Substitutions in a minibinder against an actinomycete NUDIX hydrolase

The target is a NUDIX hydrolase from Actinomycetes, possibly one domain of a larger protein. The site combines a helix-loop-helix segment, a proline-rich loop and a neighboring surface bearing many charged side chains.

Target sequence: MSGDPVDRVRRAAVRIAALAQDGLTYAVGDATKDYDAARYRELTELAADLLAAVSTSPREVLRAVLDTDVGYATPKVDVRAGVLDGRERFLLLRERSDGAWSLPGGWVDPGDRPAEAAVREVREETGYPVEVVKVVGVWERDARGKQPPMPVSVFHLYFLCRVVGERGRPEELETLDVGWFGLDELPELSRQRISRWELERLLAHHRDPALPTEWD

Starting minibinder, 71 residues long: MKKFVAVAKKVYERSENGELDDEEQKKLPFNDEILLELKKAVAAEEKGDPLFEKYAKKHLNHVRENVFQPR

Computed backbone of the complex, before any changes:
């Protein structure tokens, strides 16, 4: 993974863009830093050039993605909810975006607390009310081999959850289907969002909640 | 958000106007579902719909997930 030239260039470009964003955060609005701001803008353009050199996607879309964040650059946060029942089956959903199955979850908004975001995502996407049992793990998305890699850095937070009430009406239109699956009968999993490995870690913590939270 | 939607709209319009050849068309990071969210965001912006930010954010997140297609 780290030896792949395309991935090395992608990771470097993401870091260059983040550093430029940091610099612009402190230079914009200060006339004494006009030269610095110009250098940071040039670095952002170079980061886009590098991404475009190793991507088949249009440079202008890649460049526009770099403009969607402001302020001091930090990884984005995504939460995943491992909802298990008493038969060791996972609550999975099938999303319209790739037609494949994954855990409920999504990007955390500023102002959200992570556990509250996980509970909300489960309710909105599947209709199930849940509570968080524990944090299972915190892992960097691209280090876990999700495909395709992203031009932003993302941490995935995995929560073990359980159902606490009757299923209500889902609110999310992108959910095509919802089901309960054991590890021996998994449907096609979304390469973007989940692998069997994370599900195995969730099951282990379901079986033994005293296991310590995991990280990379 | 308005700037990102404007860029995405421009790229989509070039595709719809036949301004992209077959190779360029295949390289777009816009599957049908991503285009649906863009269309919702554009329509919301044109109407002054308060849901514009919701639709634009969904489109951005789908683009982030798909825009880097390695060579």
């Amino acid at each position: 993974m780290s030896g792949d030239p395309v991935d090395r260039v992608r990771r470097a470009a993401v870091r260059i863009a983040a550093l430029a964003q940091d610099g612009l955060t402190y230079a914009v609005g200060d006339a004494t830093k006009d030269y610095d701001a110009a250098r940071y803008r040039e670095l952002t353009e170079l980061a886009a050039d590098l991404l475009a050199a190793v991507s088949t996607s249009p440079r202008e879309v890649l460049r526009a993605v770099l403009d969607t964040d402001v302020g001091y650059a930090t990884p984005k946060v995504d939460v995943r909810a491992g909802v298990l029942d008493g038969r060791e089956r996972f609550l999975l959903l099938r999303e319209r975006s790739d037609g494949a199955w994954s855990l409920p979850g999504g990007w955390v908004d500023p102002g959200d607390r992570p556990a509250e975001a996980a509970v909300r995502e489960v309710r909105e996407e599947t209709g199930y009310p849940v509570e968080v049992v524990k944090v299972v793990g915190v892992w960097e998305r691209d280090a876990r081999g999700k495909q395709p890699p992203m031009p932003v850095s993302v941490f995935h937070l995995y929560f073990l959850c359980r159902v606490v009430g009757e299923r209500g009406r889902p609110e999310e239109l992108e959910t095509l289907d919802v089901g309960w699956f054991g590890l021996d009968e998994l449907p096609e999993l979304s390469r973007q969002r989940i692998s069997r490995w994370e599900l195995e870690r969730l099951l282990a913590h379901h079986r033994d909640p005293a296991l310590p939270t995991e990280w990379d | 958000m308005k700037k990102f939607v404007a860029v995405a709209k421009k790229v989509y319009e070039r595709s719809e106007n036949g301004e992209l050849d077959d190779e360029e068309q295949k390289k777009l990071p816009f599957n049908d579902e991503i285009l649906l969210e863009l269309k919702k965001a554009v329509a919301a912006e044109e109407k002054g719909d308060p849901l514009f930010e919701k639709y634009a954010k969904k489109h951005l997140n789908h683009v982030r997930e798909n825009v880097f297609q390695p060579r």

All structures and binding effects described here are computed predictions, not experimental findings. Each variant carries a substitution in the binder and is compared with the parent sequence, meaning the best design up to that point.

Q: Is any binding penalty predicted from Gln69Ile?

A: Yes, there is a predicted penalty. Gln69, in the binder's C-terminal tail, hydrogen-bonds through its backbone to target Ser55 and Thr56. Isoleucine has the same backbone groups, yet the variant cannot be placed reliably on the target, so the contacts leave the loss unexplained.

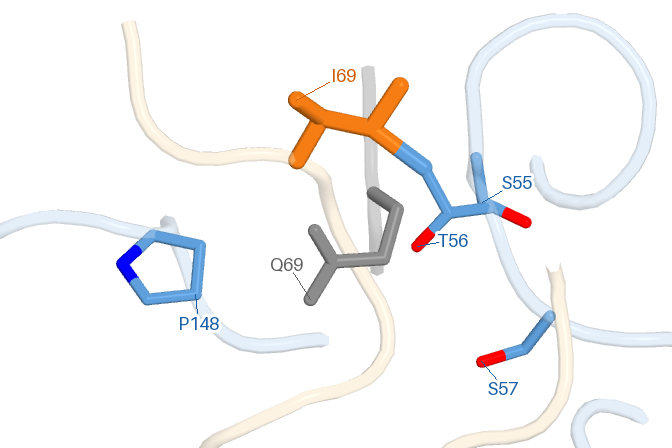
Gln69Ile beside target Ser55, Thr56, Ser57 and Pro148, with the old side chain gray, the new one orange and target residues blue. In every panel, a dashed line is a polar contact in that particular model; the text follows the consensus of the predictions, so the two can differ.

Q: I only have budget for variants predicted to improve binding. Does Glu65Tyr qualify?

A: It doesn't; predicted binding goes down. Glu65, on the binder's third helix, forms a salt bridge with target Arg193, hydrogen-bonds to Trp107 and rests against Met150. No dependable bound structure emerges with tyrosine. A bulky neutral ring cannot form that salt bridge, which may account for the decline.

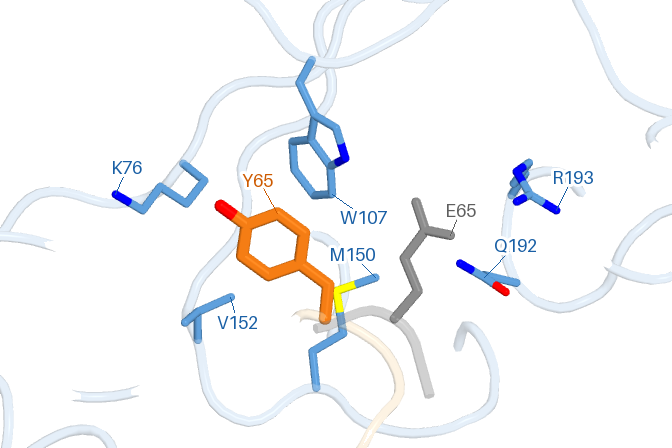
Glu65Tyr with target Trp107, Met150, Gln192 and Arg193.

Q: Does Leu60Asp improve predicted binding to the target?

A: No, it makes predicted binding worse. Leu60, on the binder's third helix, lies against target Thr68, and with aspartate the binder's placement is uncertain. A short, charged side chain is costly to remove from water and is probably a poor replacement for this nonpolar contact.

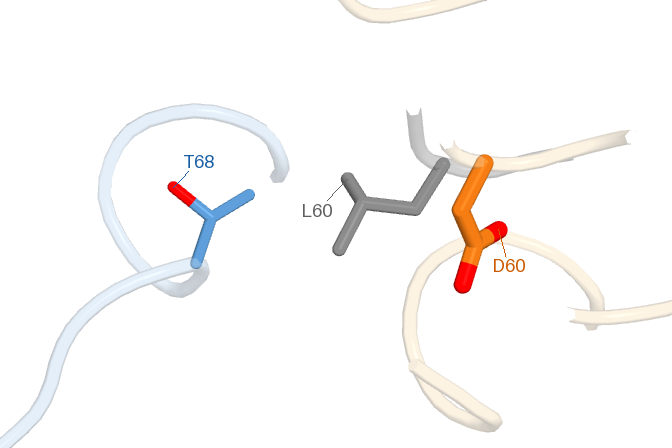
Leu60Asp with target Thr68.

Q: Does Gln25Asp carry a predicted binding penalty?

A: No, it brings a predicted bonus, and this variant becomes the parent sequence. Gln25, in the loop after the binder's first helix, has no consistent target contact, while aspartate just grazes target Thr56. Elsewhere, binder Val11 and Leu20 gain contact with target Pro58, and the hydrogen bond to the target's Ala52 backbone passes from binder Arg71 to Lys26. The benefit may be indirect, arising from how the loop settles.

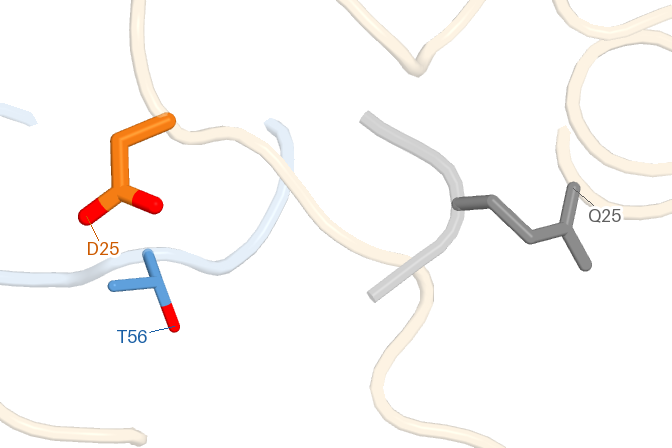
Gln25Asp near target Thr56, with the old binder superimposed on the new pose.

Q: If only predicted improvements make the budget, does His62Asn qualify?

A: It doesn't; computed binding falls. In the parent sequence, His62 on the third helix leans against target Ser97. The asparagine variant has no trustworthy bound arrangement. Its smaller amide may fail to fill the space the histidine ring occupies.

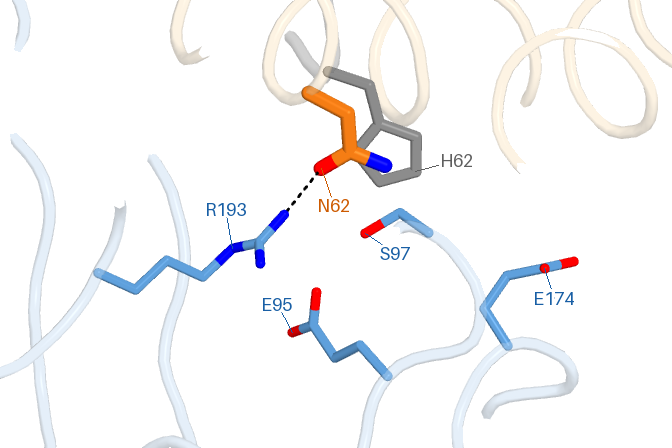
His62Asn with target Glu95, Ser97, Glu174 and Arg193.

Q: Is Phe68Tyr expected to improve binding?

A: No, binding is expected to be much worse. Phe68, in the binder's tail, nestles among target Val6, Arg10, Leu51, Val54, Ser55 and Pro149. Tyrosine adds only a hydroxyl, yet the complex can no longer be modelled with confidence. This largely nonpolar pocket probably lacks either the room or a hydrogen-bond partner for that group.

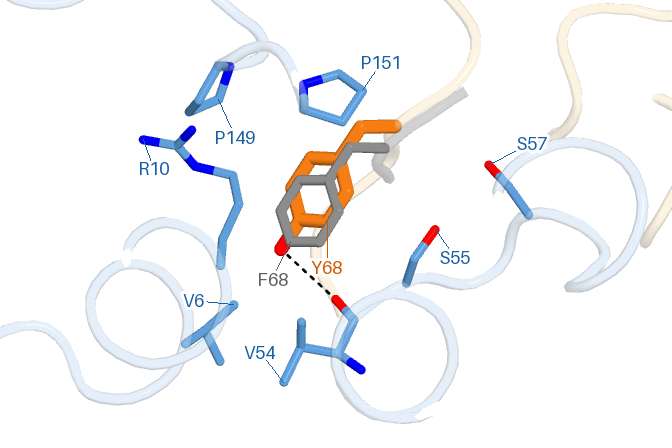
Phe68Tyr with target Val6, Arg10, Val54, Ser55 and Pro149.

Q: Any predicted binding penalty from Gln69Ser?

A: Yes, the predicted penalty is large. Binder Gln69 makes backbone hydrogen bonds to target Ser55 and Thr56, whereas the serine variant finds no reliable position. The glutamine side chain may help hold the tail in a shape that presents those backbone groups, something neither small serine nor branched isoleucine reproduces.

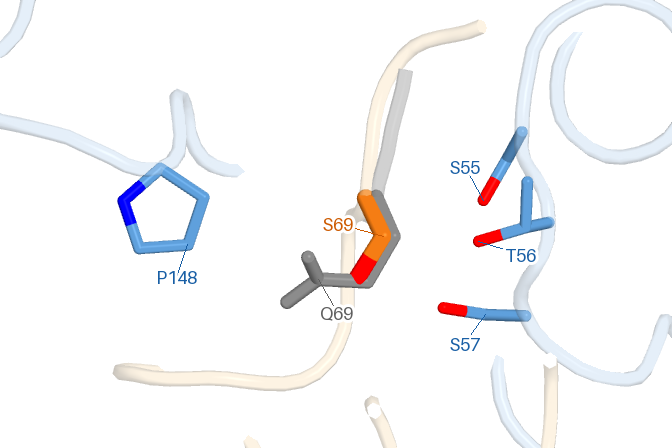
Gln69Ser with target Ser55, Thr56, Ser57 and Pro148.

Q: My budget covers only predicted gains in binding. Does Lys27Glu qualify?

A: It qualifies; predicted binding goes up, and Lys27Glu joins Gln25Asp in the parent sequence. Either residue at this binder loop position makes a backbone-to-backbone hydrogen bond with target Thr56, so the contacts do not explain the gain. Reversing the charge might influence loop shape or longer-range electrostatics.

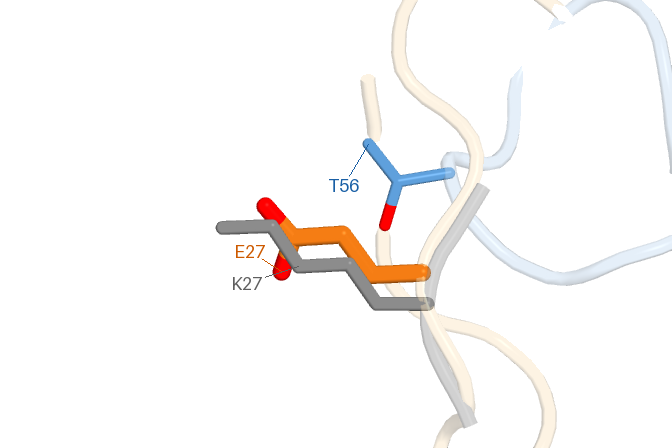
Lys27Glu with target Thr56.

Q: Does Gln69Ile improve predicted binding in this updated parent sequence?

A: No, predicted binding is again worse. This time a bound structure is available: binder Ile69 hydrogen-bonds through its backbone to target Thr56, but glutamine's bond to target Ser55 is missing. Isoleucine branches close to the main chain and may nudge the tail out of its preferred alignment.

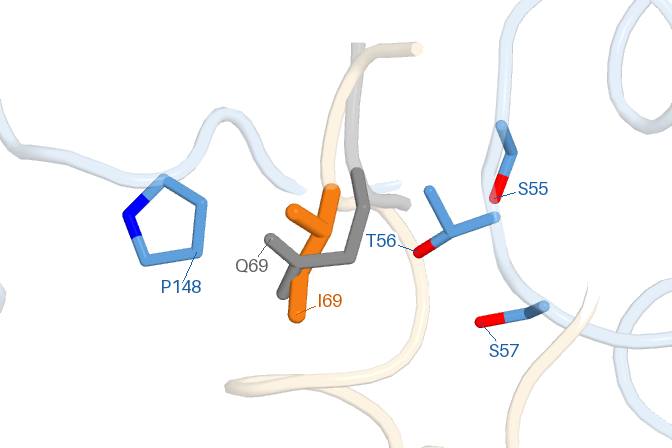
Gln69Ile with target Ser55, Thr56, Ser57 and Pro148.

Q: Is a binding penalty expected from Asn66Tyr?

A: Yes, a heavy one is expected. Asn66, at the end of the binder's third helix, hydrogen-bonds to target Gln192. With tyrosine, the binding mode is unresolved. The large ring may crowd the point where the helix gives way to the tail.

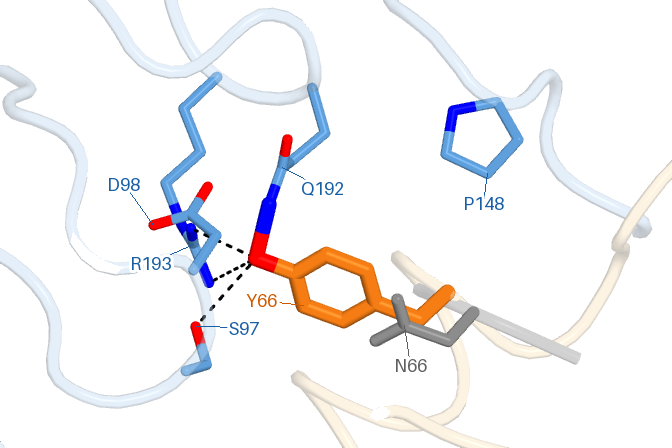
Asn66Tyr with target Ser97, Asp98, Pro148, Gln192 and Arg193.

Q: Does Asp25Ser earn a place in a budget reserved for predicted improvements?

A: It doesn't; predicted binding drops sharply. Binder Asp25 only brushes target Thr56, and serine has no lasting contact. Binder Leu28 replaces Leu20 against target Pro58, while hydrogen bonds disappear from binder Lys26 to the target's Ser57 backbone and from binder Glu65 to target Trp107. Since aspartate outperforms both glutamine and serine, its negative charge may help organize the loop.

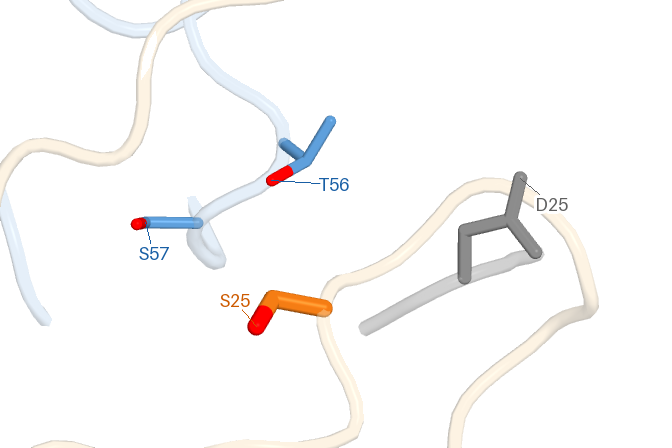
Asp25Ser near target Thr56 and Ser57, with the old binder superimposed on the new pose.

Q: Does Glu37Trp improve modelled binding to the target?

A: Yes, modelled binding improves greatly, and the parent sequence adopts Glu37Trp. Glu37, on the binder's second helix, sits near target Glu174, another negative charge. Tryptophan instead rests against that residue, plausibly both relieving repulsion and adding a broad contact surface.

Binder Leu28 also gains contact with target Pro58, and binder Asn31 with target Ser97. There are apparent costs: binder Glu65 approaches the like-charged target Asp78, binder Lys58 loses its packing against target Glu174, and binder Asn66 loses its hydrogen bond to target Gln192.

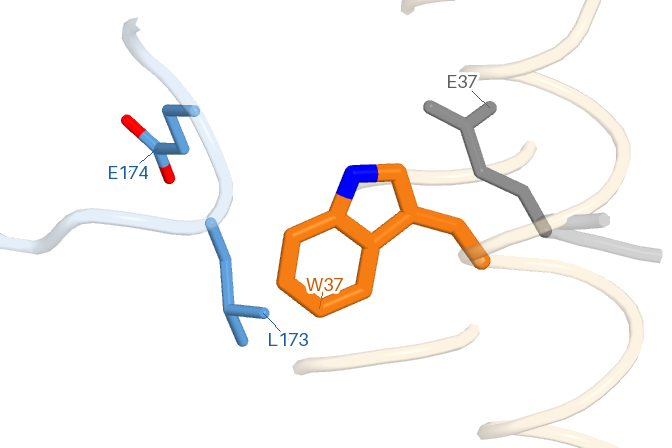
Glu37Trp with target Leu173 and Glu174.

Q: Any computed binding penalty from Phe68Leu?

A: Yes, the computed penalty is severe. In the binder's tail, leucine keeps target Leu51 and Pro149 and reaches Met150 and Pro151, but gives up Arg10, Val54 and Ser55. Despite some new contacts elsewhere, binder Leu20 and Leu28 leave target Pro58, and binder Phe30 leaves target Val61. Together with the tyrosine result, this suggests that the pocket favors both the flat shape and the nonpolar character of phenylalanine.

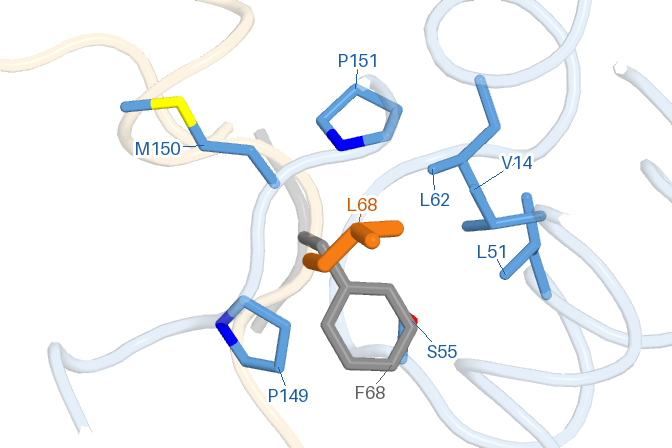
Phe68Leu with target Leu51, Ser55, Pro149, Met150 and Pro151.

Q: I can fund only variants expected to bind better. Does Lys26Tyr qualify?

A: It doesn't; binding is expected to weaken. From the binder's loop, Lys26 touches target Thr56 and hydrogen-bonds to the target backbone at Ala52, Ser55 and Ser57. Tyrosine trades these for packing against target Ser57 and Pro58. Lysine's flexible, positive tip probably suits the carbonyls exposed near a helix end, and a new salt bridge from binder Glu33 to target Arg193 does not appear to compensate.

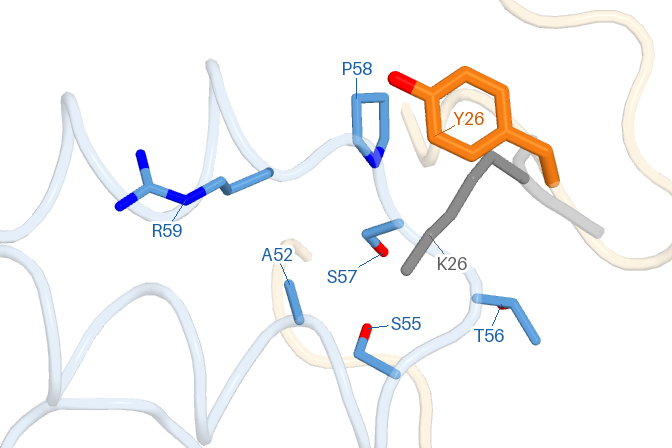
Lys26Tyr with target Ala52, Ser55, Thr56, Ser57 and Pro58.

Q: Is Gln69Asp predicted to improve binding?

A: No, predicted binding is far worse. In the current parent sequence, Gln69 touches target Pro148 as well as bonding to target Ser55 and Thr56. Aspartate keeps only Thr56 as a partner. Binder Phe30 also loses target Val61, and binder Glu65 its hydrogen bond to target Gln192. The isoleucine, serine and aspartate results all fit a preference for glutamine's long, neutral side chain.

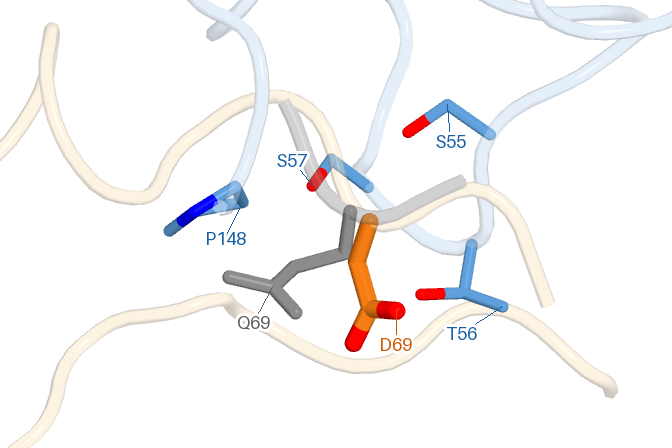
Gln69Asp with target Ser55, Thr56, Ser57 and Pro148.

Q: Does Val11Lys incur a modelled binding penalty?

A: Yes, modelled binding declines. Val11, on the binder's first helix, lies against target Glu60. Lysine keeps that contact and adds a salt bridge, but binder Arg14 loses its own bridge to the same glutamate. Binder Glu23 moves close to that negative charge, and binder Leu20 and Leu28 lose target Pro58. The new ion pair seems to replace an existing one while disturbing nearby packing.

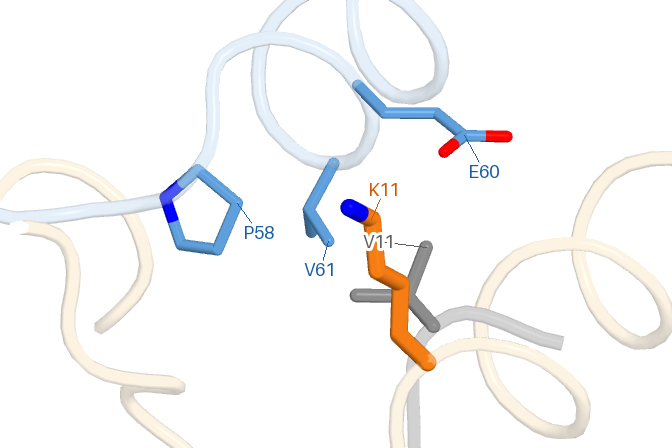
Val11Lys with target Pro58, Glu60 and Val61.

Q: With a budget limited to predicted binding gains, does Lys58Tyr qualify?

A: It doesn't; predicted binding falls steeply. Lys58, on the binder's third helix, forms a salt bridge with target Glu174, while tyrosine makes no stable target contact. Binder Glu65 also loses its hydrogen bond to target Gln192. Removing the positive partner of an acidic target residue is the likely main cost.

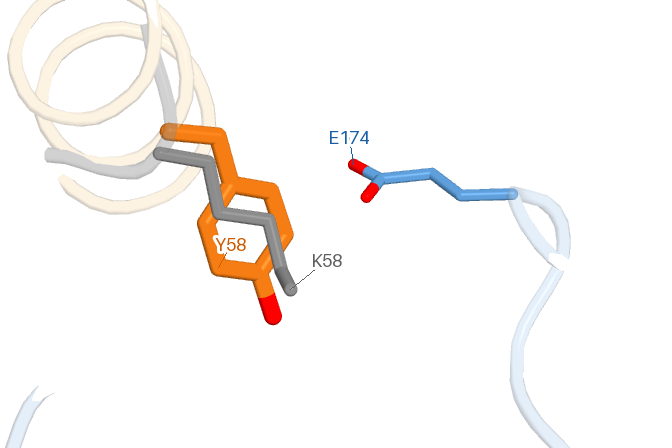
Lys58Tyr with target Glu174.

The best design overall is Gln25Asp+Lys27Glu+Glu37Trp. It is predicted to bind far better than the starting minibinder, and its interface is modelled with confidence.

Final sequence: MKKFVAVAKKVYERSENGELDDEEDKELPFNDEILLWLKKAVAAEEKGDPLFEKYAKKHLNHVRENVFQPR

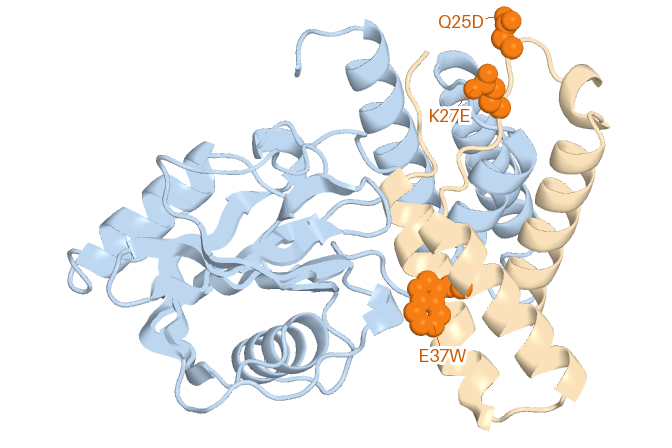
The whole final complex, with the target pale blue, the binder pale orange and the side chains from Gln25Asp+Lys27Glu+Glu37Trp as orange spheres.

The predictions favor a binder whose tail follows target Ala53 to Ser57, hydrogen-bonding through binder Val67, Gln69 and Arg71. In that tail they favor phenylalanine at 68, filling the pocket around target Leu51, Val54 and Pro149, and glutamine at 69. The binder's first loop meets the same stretch of target and does best with lysine at 26 for the target's backbone carbonyls, flanked by aspartate at 25 and glutamate at 27, whose benefits seem indirect.

On the binder's helices, the predictions favor tryptophan at 37 and a positive lysine at 58, both facing target Glu174, and a negative glutamate at 65 facing target Arg193. They also favor keeping the binder's nonpolar Val11 and Leu60 and its polar His62 and Asn66, although each is compared with just one alternative.

They argue against an acid at binder position 37, against charges in place of those nonpolar contacts, and against tyrosine where a side chain already makes specific hydrogen bonds or salt bridges. At binder positions 68 and 69, even modest-looking substitutions are predicted to be costly.